Sequence variants of a minibinder against bacterial 2-hydroxychromene-2-carboxylate isomerase

The target was bacterial 2-hydroxychromene-2-carboxylate isomerase.

Target sequence: MQTVDFYFDYSSTNSYFAAFMLPEICARHDAHVRWLPLHLAALFRGTGFDVMAMTPRKARYLWRDHARYAEFTGLPFRKPSRFPIKTAQALRATLAIPVLSDATMSLTDVSSLRHETDIQRFAQAVFRAYWERDEDIARPEVIAKVARESGFDGERLIKLADSPMARDALASVTEMATDRGVFGAPTFFVGDEMFWGKDRLDFVERLLERGQE

Starting binder sequence: PSAKELAEELIEEVNSVNDEEFAKRAASYVAALKVIFNKLDKKAESDEDKDILDDLFDSLFVFAMKFMFNPDDPDAHESFKKLAQRFLKLAKR

Structure prediction before any mutation:
């Protein structure tokens, strides 16, 4: 059974698209998505912070292009009124989902956290809250509401997300991503093969096809 | 120079310019806050200070991204002043 590592941040438009495309691809090829929250701000902290290279002209094009992509794929999409948005708490909450679902899980060993079905349900709900409904996912009450709508104890989830262990867990996942060469989101791994961007999912699918043969 | 000294110098500079001058120099001001951040980050020992630093870097990242996508934002100068004051507050601890 093949696994695709999926590094994502809720602030990444292309991660939003991938969050709904990649599970479909994996299901077709009897593969699993491993959902790996990546804090883009933290990733850029140690490598260079050159967001000032974007121009307003390019930014206008990119927003139109995102809308075009959503139209062609059928995924609901609107430009958020709050962009960019702080996502660290929502990402920490995502890491904590397995702990709510399984008493044997611990935030002290992020490499052992498993519960991909529950993580997927929560992560997709957070992405929809932000990119479809323009909700302020930087606020804990919004994250807790999304958790409750997804079938989780929202109050307990926020307590876990605010813990020192959750902070260290997100930092650890982000550091491990850096060590693997990750430089943005979304990033996918099939084995040792790295792909960056939702427009690379055709290559991810081809690699999964080869692994079935 | 200390994180406190750098933050005080940056705040004085940013207070001395108008919105147009601020917009032209914004990239340099963001870079200066990143230098201040790195100094504070190296010194942080308590979990409380580490949490404050994480939030400050998030805020810096959000400011820079927002400015990149909307360089004509009339609130950018004041937002940066508020952000720089938060760095100074931590530097004084």
């Amino acid at each position: 059974m093949q696994t695709v590592d999926f590094y994502f941040d809720y602030s990444s438009t292309n991660s939003y698209f991938a969050a709904f495309m990649l599970p479909e691809i994996c299901a077709r090829h009897d593969a699993h998505v491993r959902w790996l929250p990546l804090h883009l701000a933290a990733l850029f902290r140690g490598t260079g912070f050159d967001v000032m290279a974007m121009t307003p002209r390019k930014a206008r094009y990119l927003w139109r292009d995102h809308a075009r992509y959503a139209e062609f794929t059928g995924l609901p999409f609107r430009k958020p009124s709050r962009f960019p948005i702080k996502t660290a708490q929502a990402l920490r909450a995502t890491l904590a989902i397995p702990v709510l679902s399984d008493a044997t899980m611990s935030l002290t060993d992020v490499s052992s956290l498993r519960h991909e079905t529950d993580i997927q349900r929560f992560a997709q709900a957070v992405f929809r809250a932000y990119w479809e409904r323009d909700e302020d996912i930087a606020r804990p009450e919004v994250i807790a509401k999304v958790a409750r709508e997804s079938g989780f104890d929202g109050e307990r989830l926020i307590k876990l997300a605010d813990s020192p262990m959750a902070r260290d867990a997100l930092a650890s996942v982000t550091e491990m991503a850096t060590d693997r060469g990750v430089f943005g989101a979304p990033t996918f791994f099939v084995g040792d093969e790295m792909f960056w961007g939702k427009d690379r999912l055709d290559f991810v699918e081809r690699l999964l096809e080869r692994g079935q043969e | 120079p200390s994180a406190k000294e750098l933050a005080e110098e940056l705040i004085e500079e940013v207070n001395s310019v108008n919105d147009e001058e601020f917009a032209k120099r914004a990239a340099s001001y963001v870079a200066a806050l990143k230098v201040i951040f790195n100094k504070l980050d190296k010194k942080a020992e308590s979990d409380e200070d580490k949490d404050i630093l994480d939030d400050l870097f998030d805020s810096l990242f959000v400011f820079a991204m927002k400015f990149m996508f909307n360089p004509d934002d009339p609130d950018a100068h004041e937002s940066f002043k508020k952000l720089a004051q938060r760095f100074l507050k931590l530097a004084k601890r």

None of these binders was made or assayed, and all structures and binding effects are computed predictions.

The first candidate, V30→W + D41→Q + F67→V, was predicted to bind less tightly than the starting parent sequence. Binder V30 had rested against target F49, while binder D41 and F67 had only grazed target R45 and M52, respectively. The candidate could not be placed reliably, so crowding by tryptophan remained only one possible cause.

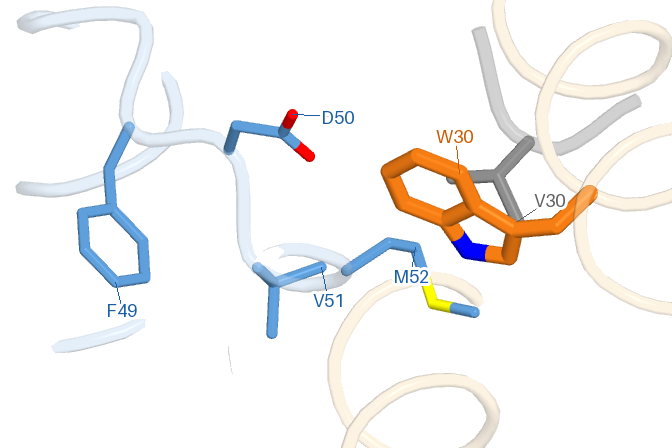
V30→W is shown near target F49, V51 and M52, with the old side chain in gray, the new one in orange and target residues in blue. Only one of the repeated predictions is pictured each time, with dashes for its possible hydrogen bonds; the discussion ignores those that don't recur across predictions.

F61→D probably left the binder holding the target far less tightly. Binder F61, on helix 3, had lain against target A41, F44 and F49. No dependable complex emerged, but a charged group would be expected to suit this nonpolar patch poorly.

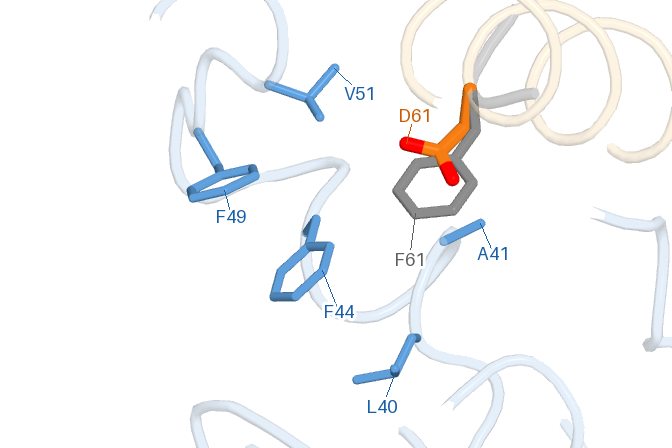
F61→D is shown among target L40, A41, F44, F49 and V51.

Once D58→Y was made, the predicted interaction was undermined. Binder D58, on helix 3, had hydrogen-bonded to target H39 and leaned on target K86. The new arrangement was uncertain, but tyrosine was plausibly too large for this polar site.

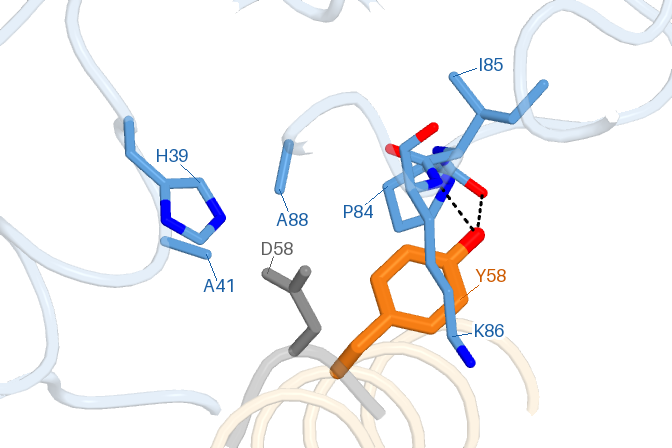
D58→Y is shown with target H39, K86 and A88.

A27→L + D58→N + M65→N was computed to be strongly unfavorable for binding. Besides altering the partner of target H39, it enlarged binder A27 beside target M52 and put a polar amide where binder M65 had met target V51 and P84. Without a trustworthy structure, the loss could not be assigned to one mutation.

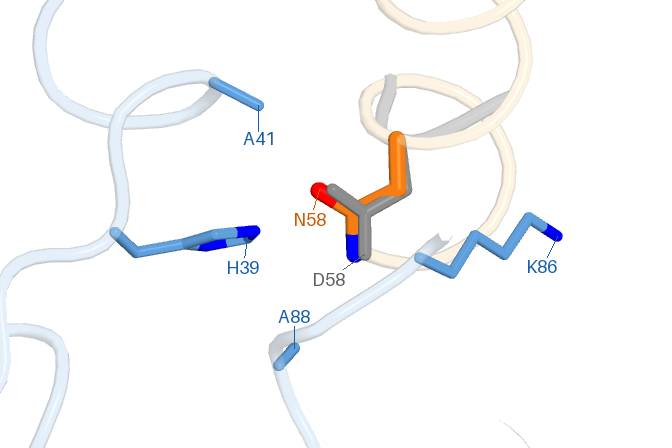
D58→N is overlaid on the earlier design's pose beside target H39, A41, K86 and A88.

The expected effect of A27→F + K50→Y + F67→W on affinity was highly detrimental. Binder A27 and, marginally, F67 had touched target M52, whereas binder K50 had no consistent partner. Larger rings may have overcrowded the methionine, although the binding geometry was unresolved.

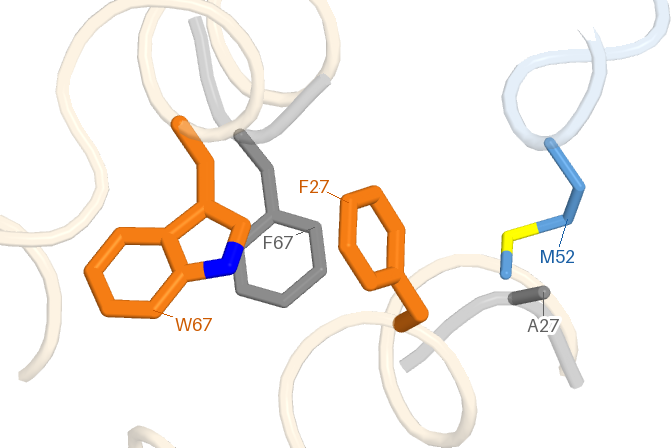
A27→F and F67→W are shown around target M52.

For D41→E, the predicted effect on binding was essentially null. The longer acid on binder helix 2 formed a salt bridge with target R45, which aspartate had scarcely reached, and binder F69 gained contact with target W63. The ion pair perhaps only repaid its cost in desolvation and flexibility. The starting design remained the parent sequence.

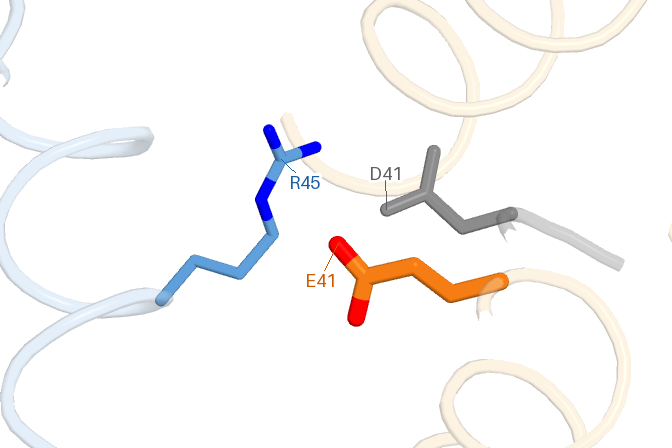
D41→E is shown beside target R45.

The P71→Y candidate was predicted to bind more tightly than the parent sequence. In this binder loop, proline had only brushed target P56, whereas tyrosine settled against it, and binder F61 also reached target L40. Aromatic rings pair well with proline, which may explain the gain in this background. The mutation was carried forward.

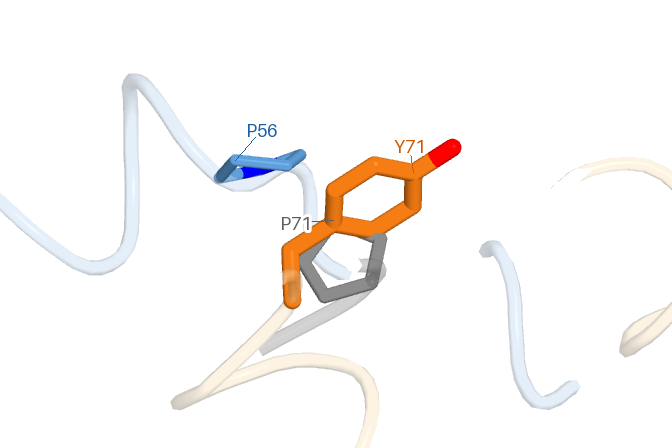
P71→Y is shown beside target P56.

F57→D probably left the binder attached less tightly, according to the predictions. Binder F57, on helix 3, had covered target A41, R45 and F49, and aspartate kept only R45, now through a salt bridge. Binder D41 and D54 lost their own bridges to that arginine, so the mutation seemingly sacrificed nonpolar contact merely to exchange acidic partners. New contacts from binder D47 to target P164 and R167 did not compensate.

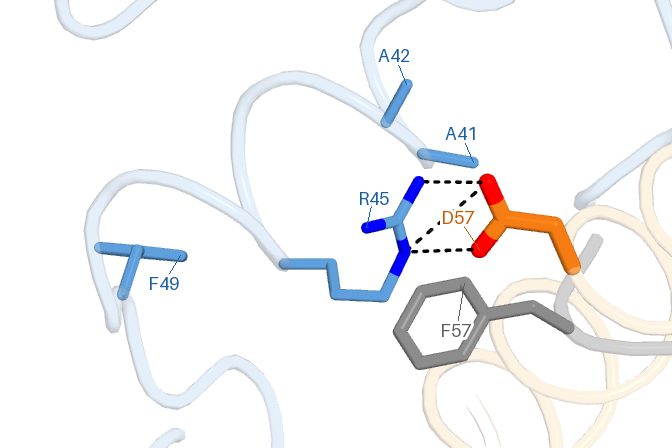
F57→D is shown with target A41, A42, R45 and F49.

With F57→I + D58→N + A64→E in place, the modelled interaction was severely weakened. The binder lost its ring at 57 and its charge beside target H39 and K86, and acquired an acid where A64 had touched target F49. Any of these could have contributed, and no reliable complex was available to separate them.

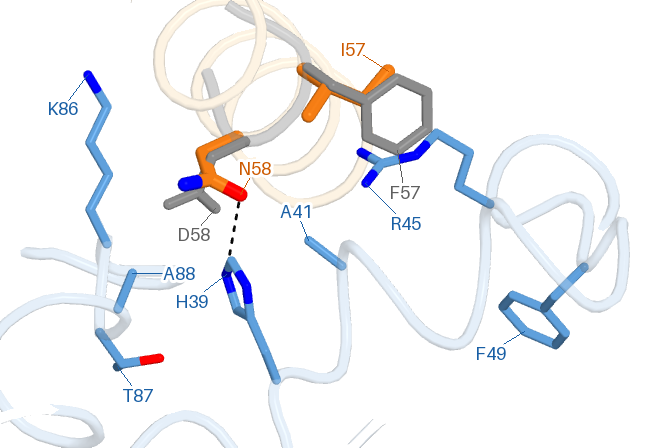
D58→N and F57→I are shown with target H39, A41, R45, F49 and K86.

K34→M was predicted to be unfavorable for binding. Binder K34, on helix 2, had lain against target F49, but methionine made no lasting contact. Greater hydrophobicity was apparently insufficient to hold a side chain there.

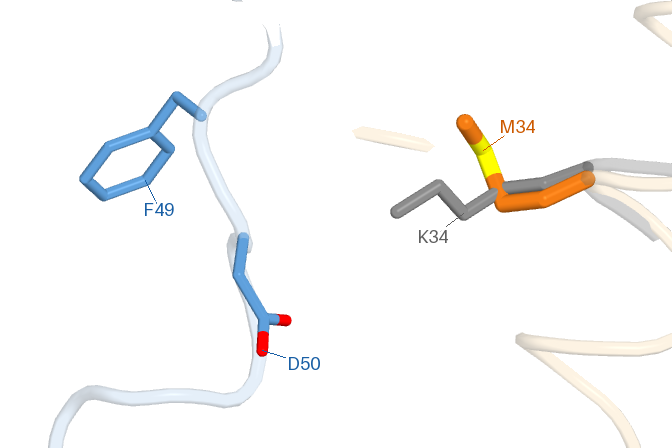
K34→M is shown near target F49 and D50.

The computed effect of F57→R + A64→T + K66→Y on affinity was very detrimental. Binder F57 and A64 had both contacted target F49, while binder K66 had skimmed target F83 and P84. The candidate had no well-defined placement. Repulsion between the new arginine and target R45, another former partner of position 57, was plausible but not isolated.

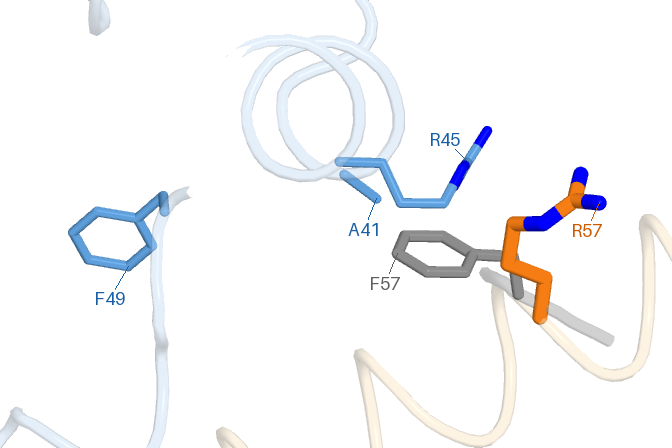
F57→R is shown with target A41, R45 and F49.

For D54→E + M65→V + F69→E, the predicted effect on binding was strongly favorable. All three positions lay on binder helix 3. Where D54 had paired with target R45, E54 bridged to target R92 and touched target H39. Binder V65 kept methionine's contact with target P84 and added target V51. Binder E69 gave up target M54 but retained target A59 and F83, adding a hydrogen bond to target W63 and a salt bridge to target K79. The glutamates thus appeared to reach polar partners that their predecessors had missed, although the gain belonged to the set. This candidate became the parent sequence.

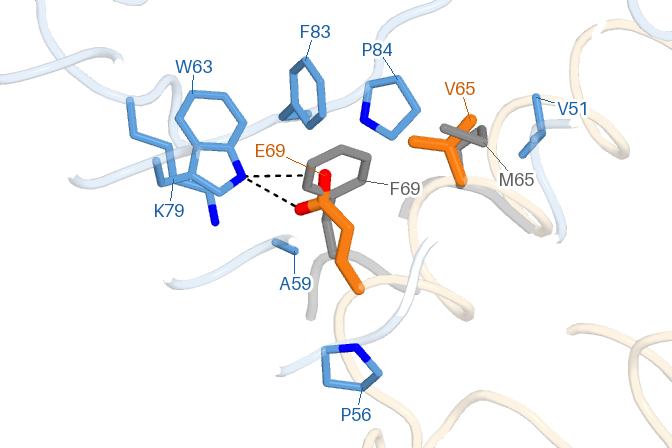
F69→E and M65→V are shown with target V51, A59, W63, K79, F83 and P84.

The F57→D + Y71→P candidate was predicted to bind more tightly than the parent sequence. Binder D57 exchanged the ring's contacts with target A41 and F44 for contact with target A42 and a salt bridge to target R45, and the restored proline still lay against target P56. Binder D47, E54 and D58 also gained contacts with target R167, A88 and T87, respectively. Both mutations ran against earlier single-mutation results, which pointed to a dependence on context. With binder E54 directed toward target R92, D57 may have faced less competition for target R45. Both mutations were carried forward.

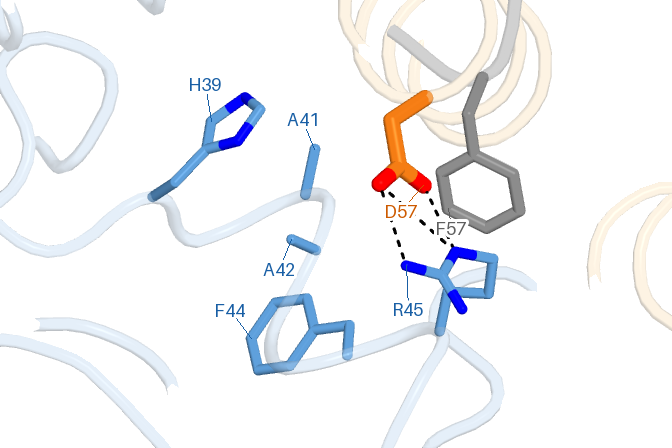
F57→D is shown with target A41, A42, F44 and R45.

E54→S + S59→H probably left the binder with a much lower predicted affinity. Serine at 54 lost the salt bridge to target R92 and hardly reached target A88, while histidine at 59 replaced a hydrogen bond to target K86 with simple packing. Either loss of a polar link from helix 3 could have mattered.

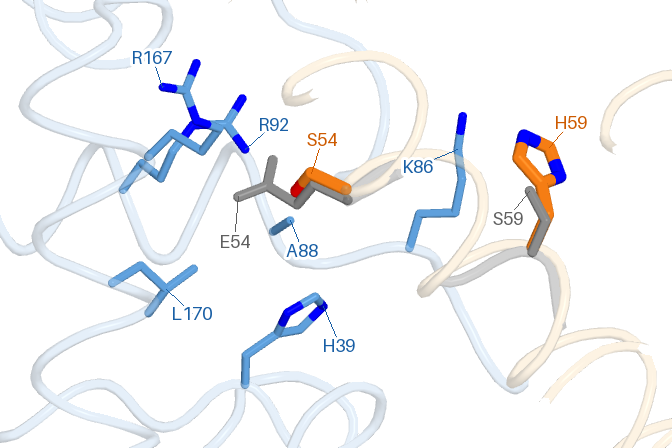
E54→S and S59→H are shown with target K86, A88 and R92.

Once D57→H + V62→N was introduced, the computed interaction was weakened. Binder H57 touched target R45 and F49 but lacked the salt bridge, and binder N62 kept valine's contact with target P84 while losing target I85. Both the missing charge and the added polarity at a nonpolar contact were reasonable explanations.

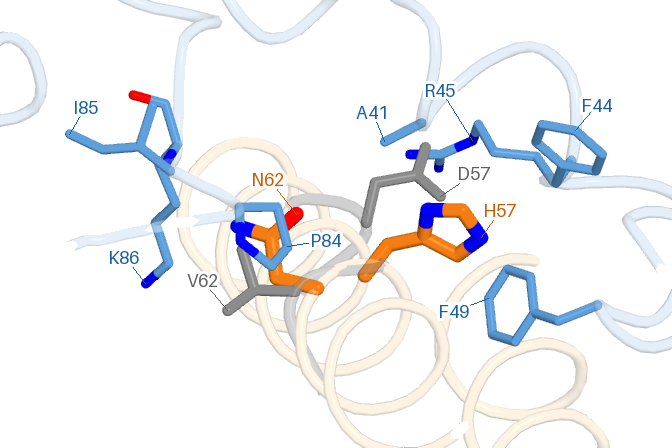
D57→H and V62→N are shown with target R45, F49, P84 and I85.

E54→D was predicted to be unfavorable for binding. The shorter acid still paired with target R92, but touched target R167 instead of A88. Binder D47 also lost its backbone hydrogen bond to target R167, and binder M68 lost target A59. Because charge was conserved, the result suggested that glutamate's reach mattered.

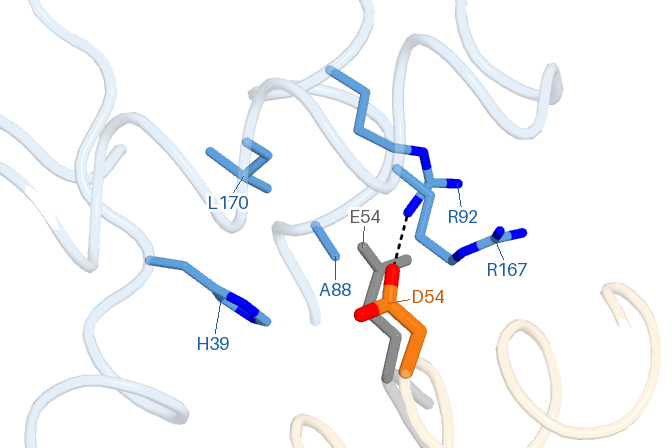
E54→D is shown with target A88, R92 and R167.

The best design overall was the parent sequence produced by F57→D + Y71→P. It differed from the start by D54→E + F57→D + M65→V + F69→E, had a confidently modelled interface and was predicted to bind far more tightly.

Final binder sequence: PSAKELAEELIEEVNSVNDEEFAKRAASYVAALKVIFNKLDKKAESDEDKDILEDLDDSLFVFAVKFMENPDDPDAHESFKKLAQRFLKLAKR

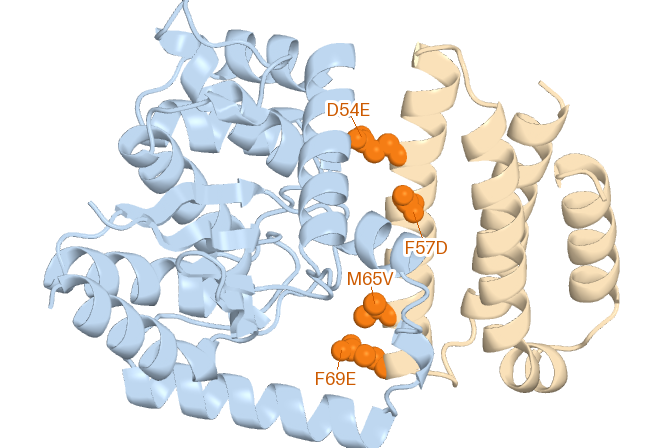
The final complex is shown with the target in pale blue, the binder in pale orange and the side chains that differ from the start as orange spheres.

Overall, the predictions favored an acidic binder helix 3 matched to the target's basic residues. They preferred glutamate at 54, reaching target R92, and in that setting aspartate at 57 facing target R45 and glutamate at 69 facing target W63 and K79. Binder D58 hydrogen-bonded to target H39 and the target backbone, and every candidate that replaced it fared worse. Binder D47, D51 and D55 supplied further salt bridges but were never varied, and binder S59 hydrogen-bonded to target K86.

Among these polar positions, the predictions favored nonpolar side chains: binder F61 against target A41, F44 and P84, and compact valines at 62 and 65 around target P84. Lysine was preferred to methionine at binder position 34, and the best design did not need tyrosine at 71. The clearest changes to avoid in the binder were aspartate at 61, tyrosine at 58 and a shortened side chain at 54. Larger residues at 27, 30 or 64, asparagine at 62 or 65, and arginine at 57 also accompanied weaker predicted binding, though only in combination with other mutations.